A phenylalanine sits at the very tip of our target, an addiction module component from Nonlabens. Its aromatic ring closes a tail rich in lysine and proline, an oily feature in otherwise charged surroundings.

The target sequence, possibly one domain of the full protein: MKKEASIIIHQLRTAVHPEKKLMEIWRELELYEDDEKEETLADLDTKRQEFMAQGDEEFGNMLEKIITDIRIGIKPPQPKNVPKRF

The starting design, a 77-residue minibinder: DEAELVRGVTPAEAAEIRDRINARYDIMADRFDEDNNKMFIAIGSEDEQHREYQRMRADFEREVDAMIDAVIAEVLN

The two are predicted to dock like this:
């Protein structure tokens, strides 16, 4: 089932465990049918452009990286590689 | 880590403290992220979402500090 881009953005912006949340979202997106995946990526790219225009370049660059990686076929990293905070 | 700085612990004690803190932090972080998602869906106003997020985040940070103190006490007692 397709998750709305606004929910994805909220999850990524507010997660205490942002790398883990990113991996979960990436794996979910890889389960979408191709047209649903591209629709979601296009919506995320629109949000990325809005963040760049607002001056939030750090978050916009993060969105750009994950959108690009998914479109070129890079696979999500394995969960065991999540770095420890402490 | 912080335990080593406060009391001069053994390497085995320091490793145990670090392992417990990381395990509990992962659980606390997952719980926070789940609660935050529920809050975001339940509250329809962006201003209210932001205020509630800031409150939840401040509480989370205090809970982490308390958890660290508790772990140090558990291992060193």
């Amino acid at each position: 089932m397709k998750k709305e881009a606004s929910i994805i953005i909220h999850q990524l912006r507010t997660a205490v465990h942002p790398e883990k949340k990113l991996m979960e979202i990436w794996r979910e997106l890889e389960l979408y049918e191709d047209d649903e995946k591209e629709e979601t990526l296009a919506d995320l790219d629109t949000k990325r452009q809005e963040f760049m225009a607002q001056g939030d370049e750090e978050f916009g660059n993060m969105l750009e990286k994950i959108i690009t990686d998914i479109r070129i076929g890079i696979k999500p990293p394995q969960p065991k590689n999540v770095p420890k905070r402490f | 880590d912080e335990a080593e700085l406060v009391r001069g612990v053994t390497p085995a004690e320091a490793a145990e403290i670090r392992d417990r803190i990381n395990a509990r932090y992962d659980i606390m972080a997952d719980r926070f992220d789940e609660d935050n998602n529920k809050m975001f869906i339940a509250i329809g106003s962006e201003d209210e979402q932001h205020r509630e997020y800031q409150r939840m985040r401040a509480d989370f940070e205090r809970e982490v500090d308390a958890m660290i103190d508790a772990v140090i006490a558990e291992v060193l007692n």

All structures and binding effects here are computed, not measured. Each step modifies the running best, and its substitutions carry forward only if they improve on it.

Step 1 is Y53F, in the binder's third helix. The starting design has no reliable placement on the target, so its contacts are unknown. How does this substitution affect the favourability of binding?

Prediction: It goes down. Removing the hydroxyl leaves the placement uncertain, with no contacts to explain the drop.

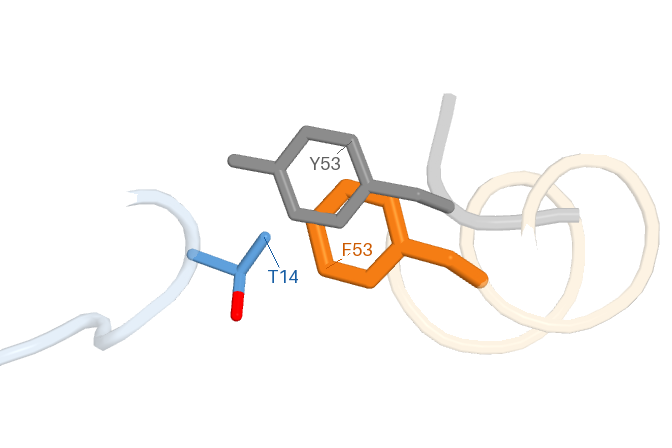
Y53F near target Thr14, with the old side chain gray, the new one orange and target residues blue. The close-ups each come from a single predicted structure, whose polar contacts are dashed; the text follows the consensus of the predictions, so the two can differ.

Step 2, D33A, trims an aspartate in helix 2 whose partners are likewise unknown. Does it do anything to binding at all?

Prediction: Yes, it weakens predicted binding. The carboxylate may matter, but the variant cannot be placed well enough to say why.

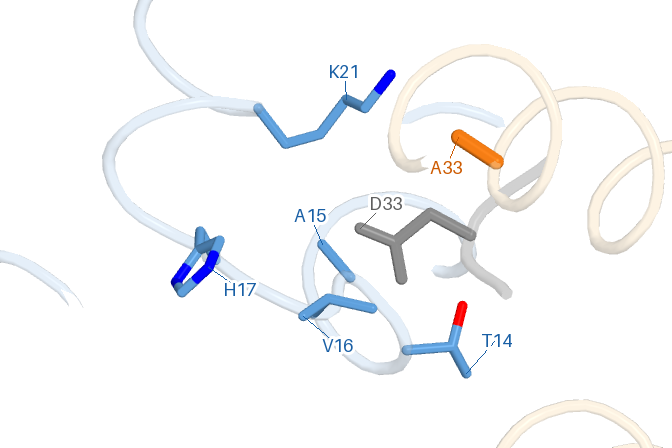
D33A with target Thr14, Ala15, Val16, His17 and Lys21.

Step 3, F40Q, swaps a helix 2 ring with no assignable contacts for a polar amide. What happens to recognition of the target?

Prediction: Recognition suffers. Losing hydrophobic surface is a possible cause, though the docking remains unresolved.

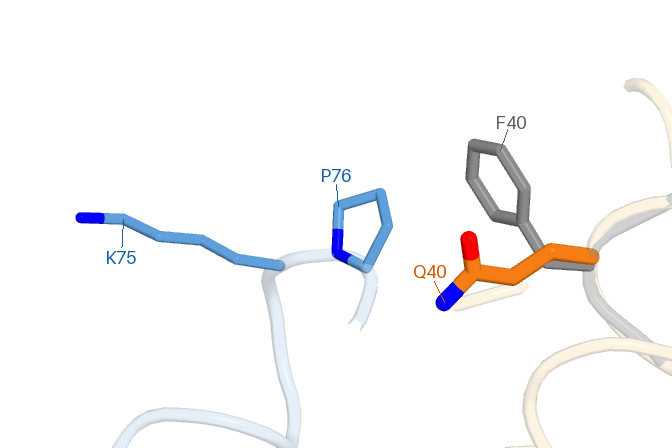
F40Q with target Lys75 and Pro76, the old binder laid onto the new pose.

Step 4, N22L+F40I, puts aliphatic side chains at two helix 2 positions, again without known partners. Should the pair go into affinity maturation?

Prediction: No, it is expected to undermine binding. No trustworthy pose emerges, and neither substitution can be blamed alone.

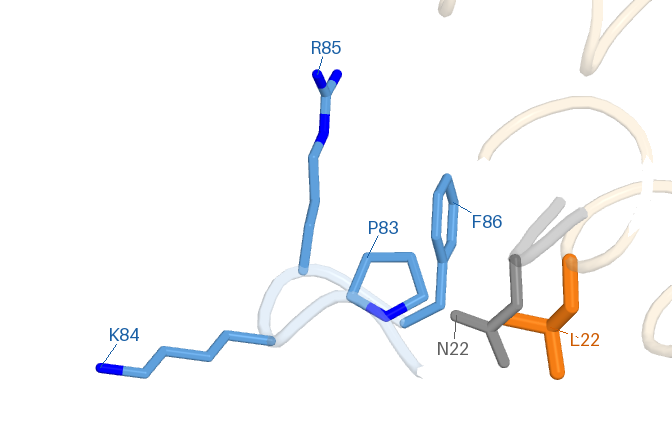
N22L beside target Pro83, Lys84, Arg85 and Phe86.

Step 5, N37T, replaces another helix 2 asparagine whose contacts are undefined. How does the favourability of binding respond?

Prediction: It rises sharply, and this becomes the running best. The binder now docks convincingly, with its Thr37 hydrogen bonding to target Gln11 and resting against it. Threonine's compact pairing of hydroxyl and methyl probably suits both jobs.

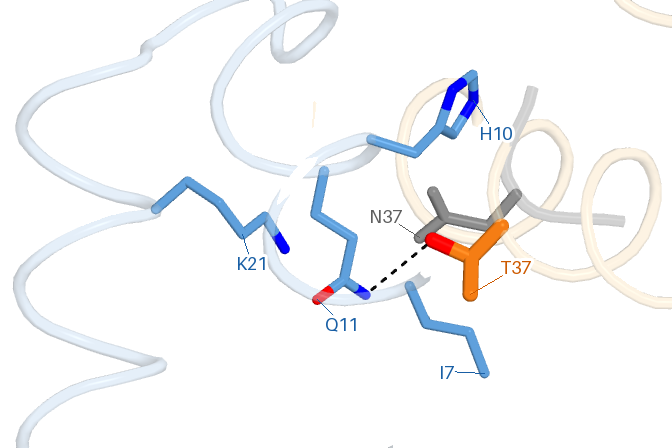
N37T among target Ile7, His10, Gln11 and Lys21.

Step 6, T37H, exchanges that partner of target Gln11 for an imidazole ring. Does binding change?

Prediction: Yes, modelled binding weakens greatly, and the defined pose disappears. Histidine and asparagine can both hydrogen bond, so threonine's advantage likely lies in its size and shape.

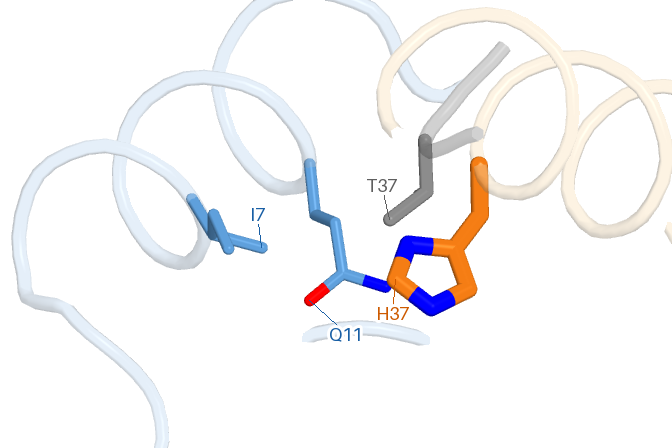
T37H near target Ile7 and Gln11.

Step 7, I21M, alters a helix 2 residue lying against the target's terminal Phe86. What does this mean for recognition?

Prediction: Recognition improves, and Met21 joins Thr37 in the running best. Met21 still meets Phe86, binder Met67 now touches that ring too, and binder Asn22 gains a hydrogen bond to the backbone of target Arg85. A flexible, unbranched side chain may let the tail settle more snugly.

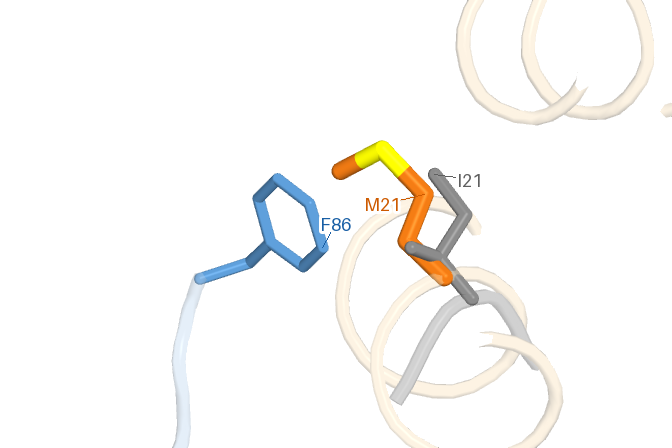
I21M beside target Phe86.

Step 8, Y53N, shrinks the helix 3 tyrosine that now leans on target Thr14. Does it belong in affinity maturation?

Prediction: No, it is expected to undermine binding badly. Asn53 only grazes Thr14, although binder Arg57 gains a hydrogen bond to that residue's backbone. The new bond apparently cannot replace the ring's packing. Since phenylalanine also fares worse in the starting design, the whole tyrosine may matter.

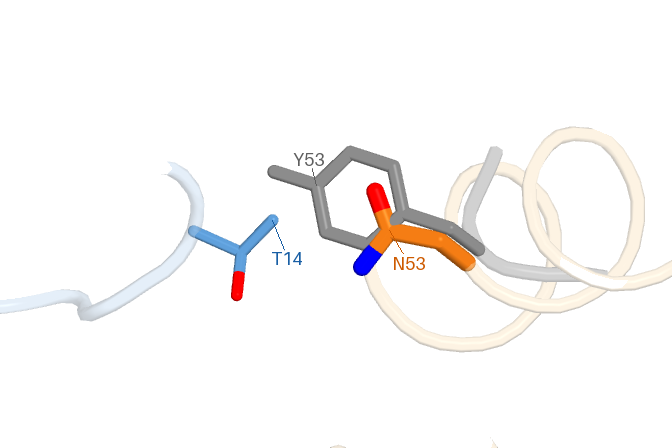
Y53N beside target Thr14.

Step 9, R57Y, replaces a helix 3 arginine in glancing contact with target Thr14 and Val16. How is the favourability of binding affected?

Prediction: It falls steeply. Tyr57 finds no lasting partner and the binder shifts, separating its Asp26 from target His17 and its Phe60 from target Val16. Perhaps the rigid ring cannot be accommodated where a flexible arginine can.

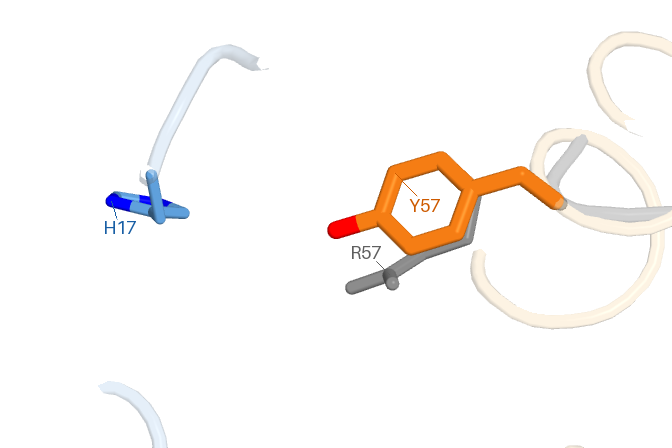
R57Y with target His17, the old binder overlaid on the new pose.

Step 10, F60I, removes the helix 3 ring that presses on target Val16. Does that do anything to binding?

Prediction: Yes, computed binding is much weaker. Ile60 makes no stable contact and the pose moves. Binder Met21 loses target Phe86, while binder Asn22 loses its packing against Lys84 and its bond to the Arg85 backbone. Isoleucine is hydrophobic too, but probably lacks the necessary reach.

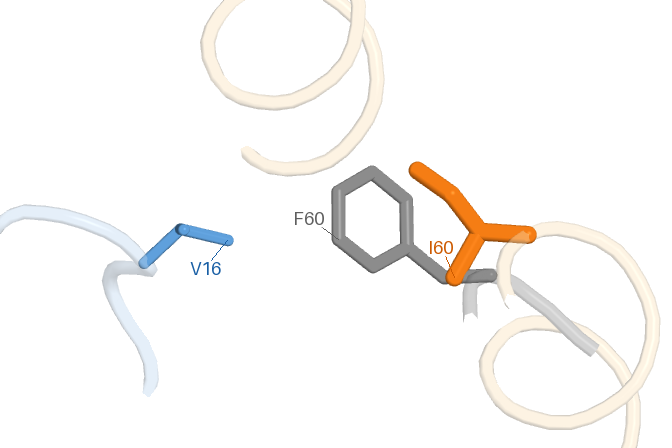
F60I near target Val16.

Step 11, M21V, puts a short, branched residue where methionine meets target Phe86. How well is the target recognised now?

Prediction: Recognition suffers. Val21 touches target Arg85 and Phe86, and binder Asp65 gains a salt bridge to Arg85. However, binder Asn22 loses its hold on Phe86, and binder Tyr25 its hydrogen bond to Arg85. Like isoleucine, valine branches near the backbone, which may seat the tail less well.

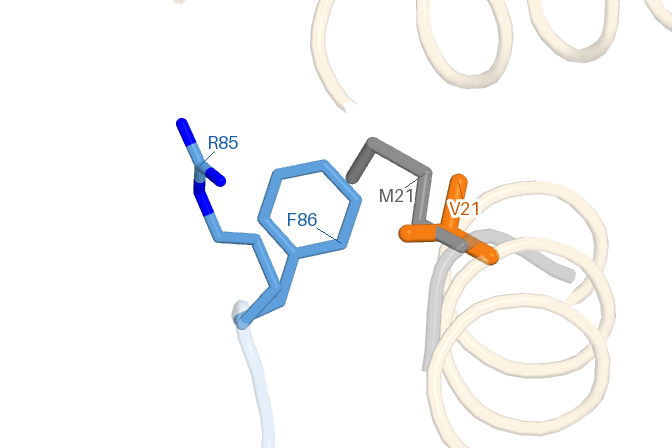
M21V with target Arg85 and Phe86.

Step 12, M21W, offers target Phe86 a large aromatic neighbour in place of the same methionine. Should it enter affinity maturation?

Prediction: No, predicted binding suffers heavily. Trp21 keeps the contact, but binder Asn22 loses its bonds to the backbone of target Arg85 and Phe86, and binder Tyr25 parts from Phe86. The bulky indole likely nudges the tail out of position.

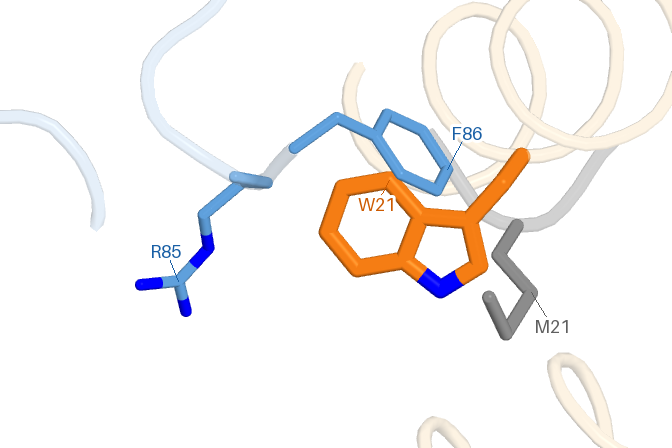
M21W with target Arg85 and Phe86.

Step 13 is N22Q+N36S, both in helix 2. Asn22 lies against target Lys84 and Phe86 and bonds to the backbone of Arg85 and Phe86. Binder Asn36 rests on target His10 and hydrogen bonds to it and Thr14. What happens to the favourability of binding?

Prediction: It drops a long way. Gln22 touches Lys84 and Arg85 without the backbone bonds, and Ser36 bonds to His10 but misses Thr14. Binder Tyr25 also loses target Arg85, and binder Ile68 loses Phe86. One side chain may be too long and the other too short, though their effects cannot be separated.

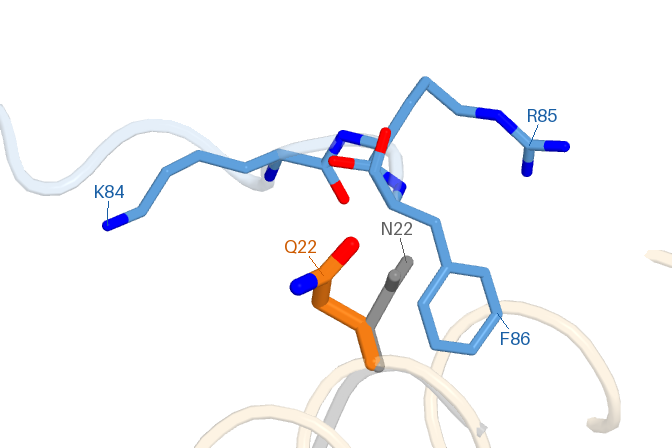
N22Q beside target Lys84, Arg85 and Phe86.

Step 14, N22D, gives the binder residue holding the target's tail backbone a negative charge at similar size. Does it affect binding at all?

Prediction: Not really, it is modelled as about neutral, so Asn22 stays. Aspartate makes the same contacts with target Lys84, Arg85 and Phe86, suggesting that geometry matters more than charge here.

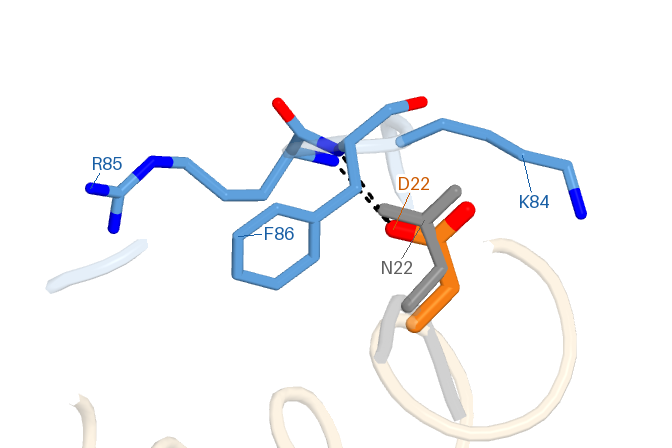
N22D beside target Lys84, Arg85 and Phe86.

Step 15 is D33M. In the running best, Asp33 nestles against target Ala15 and Lys21 and hydrogen bonds to the backbone of Val16. What is the effect on recognition?

Prediction: Recognition suffers severely, and the binder no longer docks reliably. Neither a methionine nor an alanine side chain can stand in for the carboxylate at that backbone, which may explain both results.

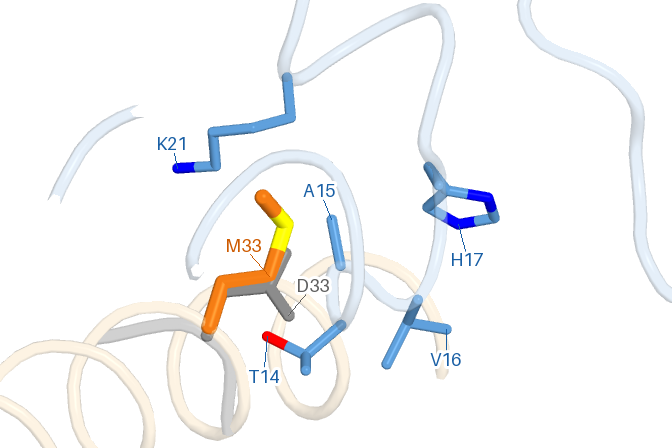
D33M laid onto the earlier design's pose, with target Thr14, Ala15, Val16, His17 and Lys21.

Step 16 is V6T+D26N. Val6, in helix 1, has no persistent target contact, while Asp26, in helix 2, hydrogen bonds to target His17. Should this pair go into affinity maturation?

Prediction: Yes, it is expected to boost binding, and both substitutions are kept. Thr6 stays out of steady contact. Asn26 retains His17 and adds a hydrogen bond to the backbone of target Pro83, plausibly because an amide can donate to a carbonyl. That could explain the gain, but neither substitution is tested alone.

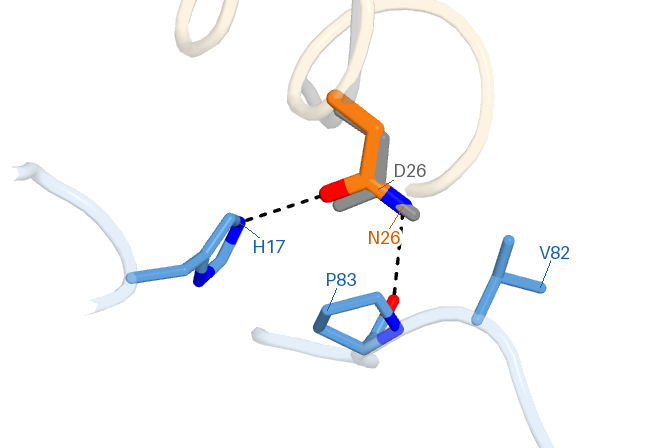
D26N with target His17, Val82 and Pro83.

The best design overall carries V6T+I21M+D26N+N37T. It has a confidently modelled interface and is predicted to bind far better than the start.

Its sequence: DEAELTRGVTPAEAAEIRDRMNARYNIMADRFDEDNTKMFIAIGSEDEQHREYQRMRADFEREVDAMIDAVIAEVLN

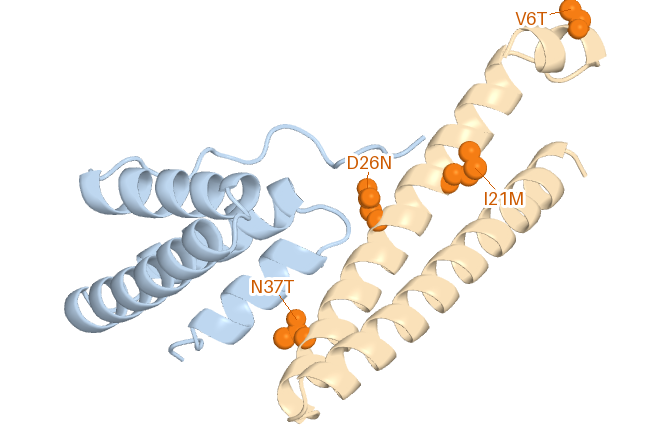
The final complex, with the target pale blue, the binder pale orange and side chains that differ from the start as orange spheres.

So what does this target want? The predictions favour a binder that lays helix 2 across the site, supported by helix 3. At the target's tail, Phe86 is surrounded by binder Arg18, Met21, Tyr25, Met67 and Ile68, and flexible methionine beats branched or bulky residues at position 21. Short polar side chains hold the tail's backbone: asparagine or aspartate at binder position 22, and probably asparagine at 26.

Around target Thr14 and Val16, the favoured binder residues are aromatic Tyr53 and Phe60, with Asp33 bonding to the backbone. Target Gln11 is best met by a compact Thr37. Nearby, binder Asn36 and Phe40 engage target His10, though the evidence for each is less direct.

The predictions argue against shrinking those aromatic rings, making position 33 nonpolar, or placing histidine at 37 or tyrosine at 57. They also warn against judging a substitution by its own contacts, since a side chain can keep its partner while its neighbours lose theirs.